# An antibody Fv against LOB domain-containing protein 29

The binder covers a surface of LOB domain-containing protein 29, from Pentapetalae, where a cysteine-containing stretch of helix and loop lies beside other helical residues. Lysines and arginines make this patch basic, and aromatic and small side chains lie among them. The target sequence may represent just one domain of the protein.

Target: MKMRGCGNSPCGACKFLRRKCVKGCVFSPYFSYEQAAANFAAIHRVFGASNVAKLLAHLPMSDRSQAAVTVSYEAQARLQDPIYGCVSHIFALQQQVVNLQAQLAALKEEAAAHELSS

Starting Fv: VH: QVQLQQPGSELVRPGASVKLSCKASGYSIDFDLVHWVKQRPGQGLEWIGNIDTYNGDTNYNEKFKRKATLTVDTSSNTAYMELSSLTSEDSAVYFCTVLPRPYWGQGTSVTVSS VL: DVVMTQTPLSLPVSLGDQASISCRSSQSVNESDGYNYLHWYLQKPGQSPKLLIYKISNRYSGVPDRFSGSGSGTDFTLKISRVEAEDLGVYFCSQERNFLLTFGGGTKLEIK

Predicted structure:
Amino acid sequence: MKMRGCGNSPCGACKFLRRKCVKGCVFSPYFSYEQAAANFAAIHRVFGASNVAKLLAHLPMSDRSQAAVTVSYEAQARLQDPIYGCVSHIFALQQQVVNLQAQLAALKEEAAAHELSS
Amino acid sequence: QVQLQQPGSELVRPGASVKLSCKASGYSIDFDLVHWVKQRPGQGLEWIGNIDTYNGDTNYNEKFKRKATLTVDTSSNTAYMELSSLTSEDSAVYFCTVLPRPYWGQGTSVTVSS
Amino acid sequence: DVVMTQTPLSLPVSLGDQASISCRSSQSVNESDGYNYLHWYLQKPGQSPKLLIYKISNRYSGVPDRFSGSGSGTDFTLKISRVEAEDLGVYFCSQERNFLLTFGGGTKLEIK
Repeated sequence: MKMRGCGNSPCGACKFLRRKCVKGCVFSPYFSYEQAAANFAAIHRVFGASNVAKLLAHLPMSDRSQAAVTVSYEAQARLQDPIYGCVSHIFALQQQVVNLQAQLAALKEEAAAHELSS
Repeated sequence: QVQLQQPGSELVRPGASVKLSCKASGYSIDFDLVHWVKQRPGQGLEWIGNIDTYNGDTNYNEKFKRKATLTVDTSSNTAYMELSSLTSEDSAVYFCTVLPRPYWGQGTSVTVSS
Repeated sequence: DVVMTQTPLSLPVSLGDQASISCRSSQSVNESDGYNYLHWYLQKPGQSPKLLIYKISNRYSGVPDRFSGSGSGTDFTLKISRVEAEDLGVYFCSQERNFLLTFGGGTKLEIK
């Protein structure tokens, strides 16, 4: 189902920007949920509304919902960690992979030892 | 820092037109609602109209519908208001403002004199 | 159009007095998001308006707490608990329902 259009109520982006939300608004399909205006404030502060509008307009329609979520996540992450943003999450995941690989290697050695001893 | 820059004054003759500028600095104006406001000396504020800088849509106070024309040039980061058929009643300070961050230009004083 | 009626037009005070300015709208200024977009500005001679109070009662950044806004429905009030010399000027209420801006006629706060 399509998100609510810009009929009787402005989308979160237009609400934050205090502009009239008209049919064809680039943000309306992705920023019409309850906390959208607060999330868009972060997006605007970090990236700027014009930059995000250009990004969405240049993407295929099928990619735009995912891009809106990604931009929302990155904006929030940068406000919490201005240097690394979502990169700090990447570092944590990389360390987790290293740990899991070490566990796998240890289990493979244990399994090989059991086969030889039998 | 965000500023709306307007020329300080314009001297024009009755019957002429003038195009007032409002240039944003410190951010891109291309997704805003720019309002224009008139203030005659010693008087209150009158809303003239607004323009959506993304799609060009305008709303006008009926009093100014045949007086003012609002445009925007996003490549120069500037909003414009053209006032036509000037009379002494048009002598005033004209402000531009962008909400929700209440930035106001310093105003342009338009003087219409013979 | 929403008409804003502001009283008084002139408010002479002594420094340290309490001041109260009234603004009445001809119809509701409530938006579909549940907020009333009713604001108060102070304009000093030769300057652009400066925001004091937004959405009825919220003080803008840097505004002293001697300024307070209140109201509901169509009746709104700005109060200054202890007037200082820097508070002198013309006060305007405004509304922006449906993105159409209108202003009250102004109240000149001046020394007796």

All structures here are computed, and every statement about binding comes from a prediction of the interface, not from a measurement. Binder residues carry H: for the heavy chain or L: for the light chain and are numbered sequentially along each, while target residues have no prefix. Each round mutates the parent, the best design so far. The first parent is the starting Fv, which cannot be placed reliably on the target.

## The CDR3 loops

Round 1 introduces H:R101E in CDR-H3, and predicted affinity is essentially unchanged. The model settles on a binding mode with neither arginine nor glutamate, so there are no contacts to compare. The parent stays.

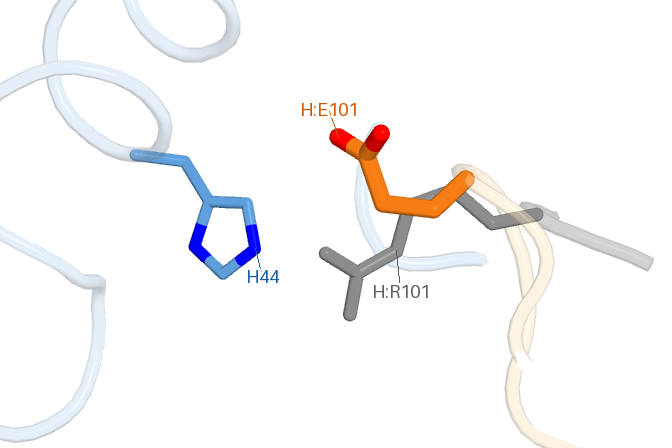
H:R101E near target H44, with the old side chain in gray, the new one in orange and target residues in blue, as in all close-ups. The close-ups each come from a single predicted structure, whose polar contacts are dashed; a bond that most other predictions lack is treated as absent in the text.

With L:F99Y in CDR-L3, round 2 increases predicted affinity. The Fv now takes up a defined position, with the tyrosine lying against R18, R19 and K20. A ring can rest on the long stems of these basic residues, and the added hydroxyl may suit their polar surroundings, although no hydrogen bond from it is identified. This variant becomes the parent.

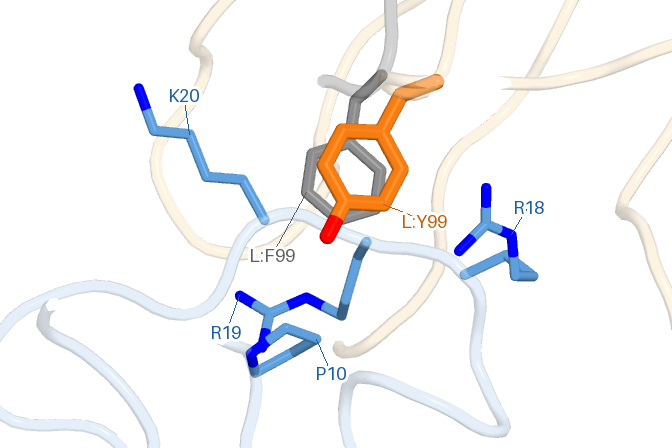
L:F99Y with target P10, R18, R19 and K20.

Round 3 combines L:D33Q+L:Y99R, and predicted affinity decreases sharply. In the parent, L:D33 of CDR-L1 grazes K15 and L:Y99 covers R18 to K20, but the variant has no dependable placement. Removing an acid and adding a base probably both disfavor this positive surface, though their effects cannot be separated. The pair is discarded.

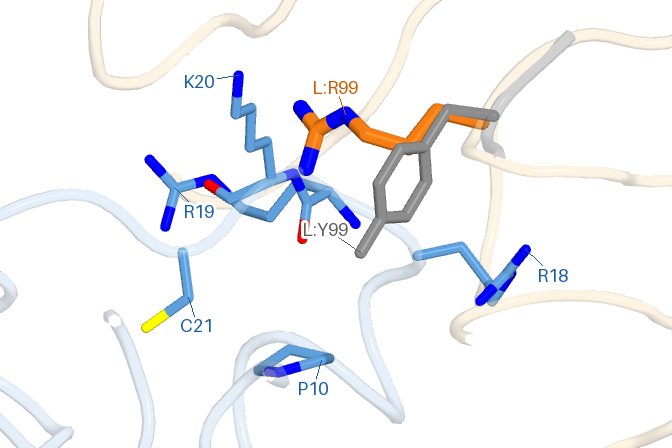
L:Y99R overlaid on the parent's pose, with target P10, R18, R19, K20 and C21.

## CDR-H1 and the patch around F27

H:F31Y, in round 4, leaves predicted affinity about level. The phenylalanine contacts V26, F27 and A53. Tyrosine keeps these, adds L17, A49 and S50, and both touches and hydrogen-bonds to R19. Nearby, H:S28 gains a hydrogen bond to S50 and H:D30 a salt bridge to K54. The contacts do not explain why this richer interface brings no benefit, and the parent is retained.

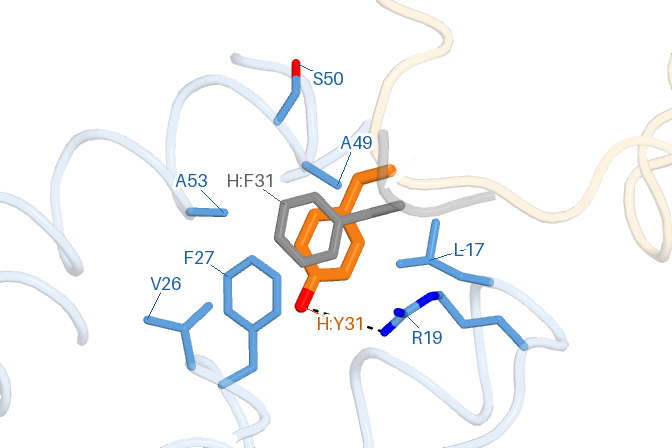
H:F31Y among target L17, R19, V26, F27, A49, S50 and A53.

## The light chain and CDR-H3 around F16 to K20

Predicted affinity decreases with L:Y37H+L:R97H in round 5. In the parent, L:Y37 of CDR-L1 rests against R18, which L:R97 of CDR-L3 only brushes, and with two histidines the binding mode becomes uncertain. The smaller ring at L:37 may cover the arginine less well, but either mutation could be responsible. Neither is kept.

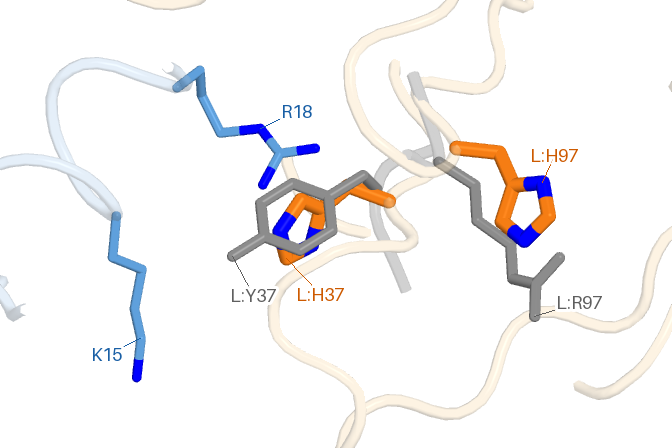
L:Y37H+L:R97H overlaid on the parent's pose, with target K15 and R18.

Round 6 tests L:Y37D alone and gives a large decrease in predicted affinity. The ring that meets R18 is gone, and the Fv loses its defined position. Aspartate complements arginine in charge, so the result suggests that this site depends more on the bulk and shape of tyrosine. L:Y37 stays.

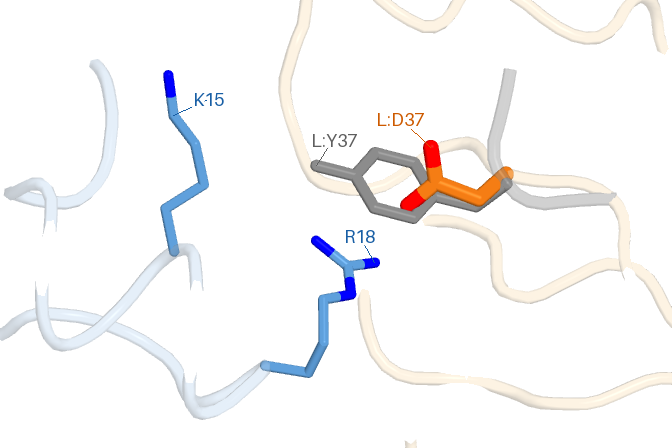
L:Y37D overlaid on the parent's pose, with target K15 and R18.

In round 7, H:R101L decreases predicted affinity. The parent's arginine lies against F16 and H44, whereas the leucine variant cannot be placed with confidence. A branched, purely nonpolar side chain may be a poor partner for the polar histidine, even with a phenylalanine close by. The mutation is dropped.

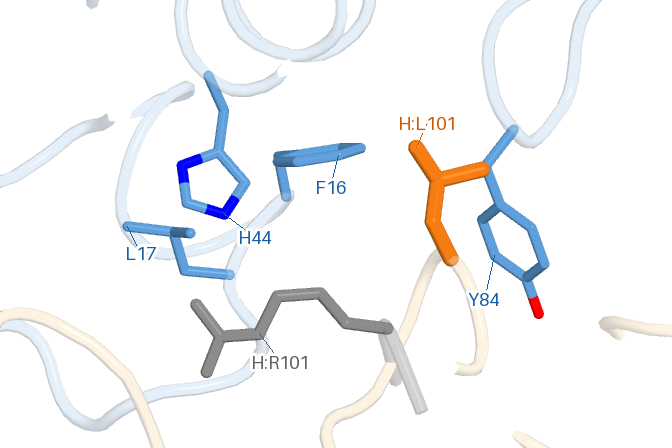
H:R101L with target F16, L17, H44 and Y84.

L:Y99D follows in round 8, and predicted affinity falls steeply. The tyrosine's contact with R18, R19 and K20 gives way to an unresolved complex. Aspartate is probably too short to span these side chains, and its charge does not appear to compensate. The parent is unchanged.

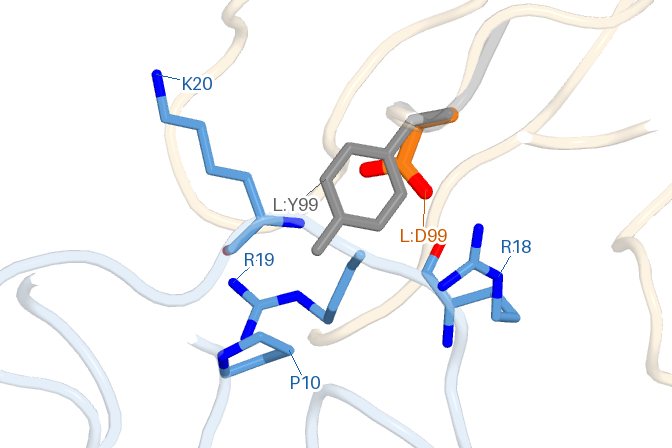
L:Y99D overlaid on the parent's pose, with target P10, R18, R19 and K20.

Round 9 pairs L:E31D+L:Y99I, with a marked decrease in predicted affinity. The parent has a salt bridge from L:E31 in CDR-L1 to R18, as well as the ring at L:99, while the variant has no reliable arrangement. The shorter acid may not reach R18, and isoleucine offers neither a flat face nor a hydroxyl. Their shares of the loss are unknown, and both are set aside.

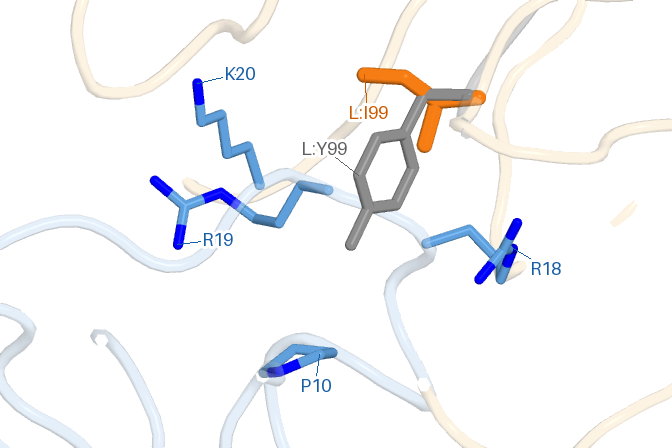
L:Y99I overlaid on the parent's pose, with target P10, R18, R19 and K20.

For L:E96N in round 10, predicted affinity decreases greatly. This CDR-L3 glutamate engages R18 through a salt bridge, close packing and a backbone hydrogen bond. Asparagine is shorter and neutral, and the binding mode is no longer defined, which suggests that the acid helps anchor the arginine. L:E96 is retained.

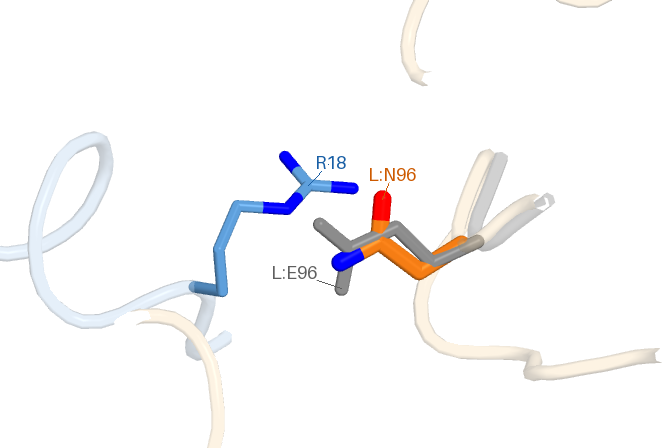
L:E96N overlaid on the parent's pose, with target R18.

Round 11 makes L:Y37R, and predicted affinity decreases substantially. A flexible cation replaces the ring against R18, and the model finds no clear placement. Repulsion may contribute, but since aspartate also fares badly, loss of the tyrosine is the simpler explanation. The variant is not carried forward.

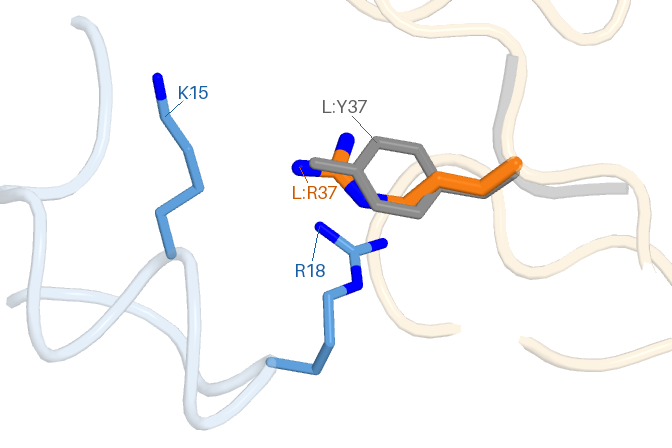
L:Y37R overlaid on the parent's pose, with target K15 and R18.

## CDR-H1 beside S50 and K54

H:S28R+H:D30Y, in round 12, produces a large drop in predicted affinity. In the parent, H:S28 lightly touches S50 and K54, and H:D30 hydrogen-bonds to S50. The variant's position is uncertain. Two bulky residues may crowd this edge, and the arginine would bring positive charge near K54, but neither effect is isolated. The parent stays.

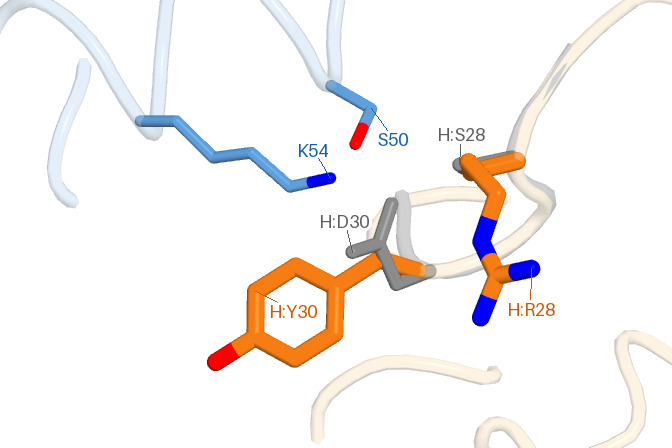
H:S28R+H:D30Y overlaid on the parent's pose, with target S50 and K54.

Round 13 brings H:D30R+L:Y37T, which strongly decreases predicted affinity. The mutations replace the hydrogen-bond partner of S50 and the ring beside R18, leaving no trustworthy model of the complex. Other replacements of L:Y37 are costly on their own, so the result says little about H:D30R itself. Both are discarded.

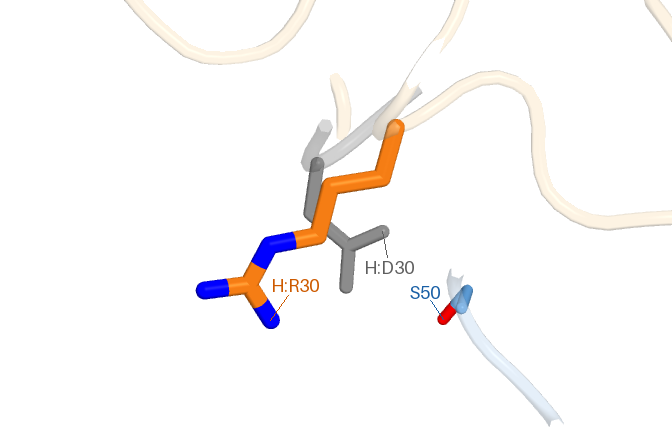
H:D30R with target S50.

## CDR-H3 beside H44

Round 14 applies H:R101E to the parent carrying L:Y99, and predicted affinity increases. Where arginine lies against F16 and H44, glutamate forms a hydrogen bond to H44. Contact with R18 also passes from H:P100 to H:L99. The new bond and the more negative charge plausibly help, and leucine supplies neither. The same mutation makes no difference in round 1, perhaps because it is useful only once the Fv has a settled position. This variant becomes the parent.

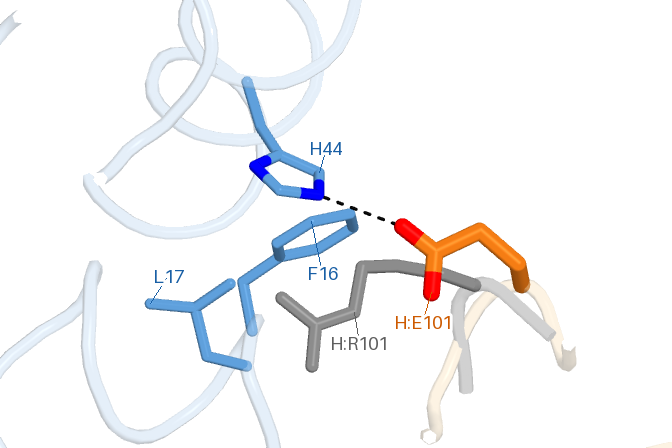
H:R101E with target F16, L17 and H44.

## CDR-H1 and CDR-L3 on either side of R19

With H:D30P+L:Y99F in round 15, predicted affinity decreases sharply. In this parent, H:D30 hydrogen-bonds to S50 and forms a salt bridge with K54, while L:Y99 covers R18 to K20. The variant cannot be positioned reliably. Undoing the gain of round 2 is a likely cause, although proline may also constrain CDR-H1. Neither mutation is kept.

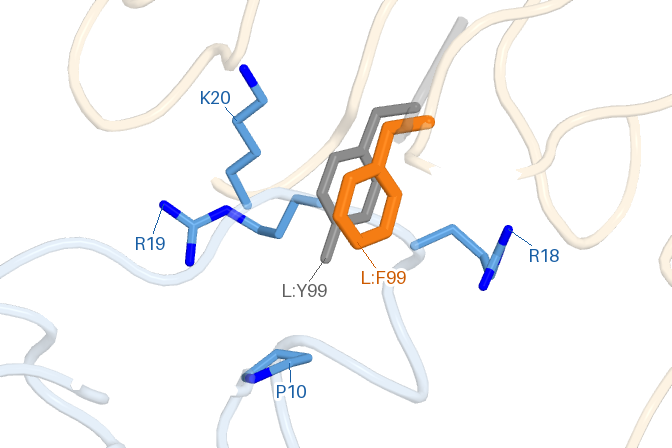
L:Y99F with target P10, R18, R19 and K20.

Round 16 combines H:D30G+H:F31Y, and predicted affinity increases greatly. Glycine gives up the aspartate's bonds to S50 and K54 and only grazes S50. The phenylalanine in this parent contacts L17, R19, V26 and F27, whereas tyrosine sits against R19, C25, F27, A49 and A53 and hydrogen-bonds to the V26 backbone. H:I29 gains a backbone hydrogen bond to S50, and L:Y35 comes to rest on K15.

Glycine may let the loop adjust and seat the tyrosine. However, H:F31Y alone is neutral on an earlier parent and H:D30G is never tested alone, so the credit belongs to the pair. Both are carried forward.

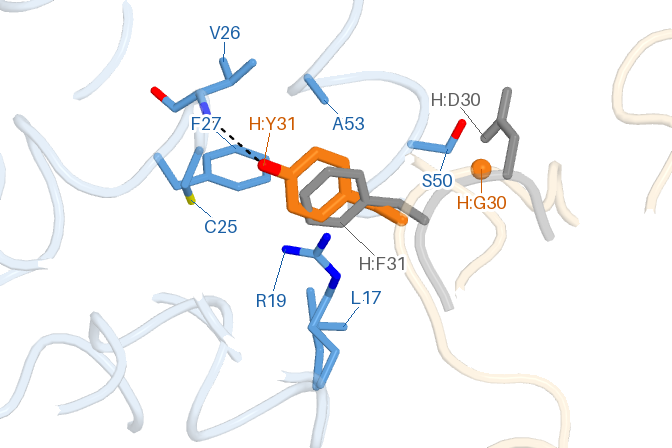
H:D30G+H:F31Y with target L17, R19, C25, V26, F27, S50 and A53.

## The resulting interface

The best design overall carries H:D30G+H:F31Y+H:R101E+L:F99Y. Its predicted affinity is far higher than that of the starting Fv, and its interface is modelled with confidence.

Final Fv: VH: QVQLQQPGSELVRPGASVKLSCKASGYSIGYDLVHWVKQRPGQGLEWIGNIDTYNGDTNYNEKFKRKATLTVDTSSNTAYMELSSLTSEDSAVYFCTVLPEPYWGQGTSVTVSS VL: DVVMTQTPLSLPVSLGDQASISCRSSQSVNESDGYNYLHWYLQKPGQSPKLLIYKISNRYSGVPDRFSGSGSGTDFTLKISRVEAEDLGVYFCSQERNYLLTFGGGTKLEIK

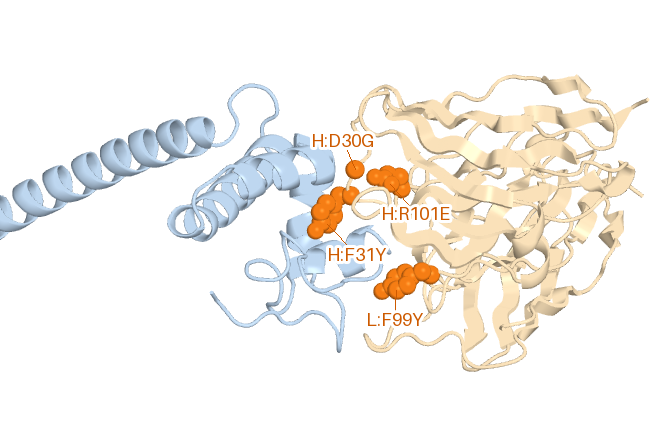
The whole final complex, with the target in pale blue, the binder in pale orange and side chains that differ from the start as orange spheres.

## What the predictions favor

The predictions favor surrounding the target's basic stretch with both acids and tyrosines. R18 is central, forming salt bridges with L:E31 and L:E96 and lying against L:Y37, L:Y99 and H:L99. Single mutations support tyrosine at L:37 and L:99 and glutamate at L:96. R19 pairs with H:D52 and contacts H:L33, K15 meets L:D33 and L:Y35, and F16 meets H:P100, though these contacts are not tested individually.

On the heavy chain, the predictions favor glutamate at H:101 to hydrogen-bond with H44. They also favor glycine at H:30 together with tyrosine at H:31, which covers the patch around F27 and reaches the V26 backbone while H:I29 bonds to S50.

Changes to avoid include trading the light-chain tyrosines at L:37 and L:99 for charged residues, even complementary acids, replacing L:E96 with a shorter neutral residue, and placing leucine at H:101. Bulky residues or proline at H:30 appear only in pairs that decrease predicted affinity, so the evidence against them is weaker.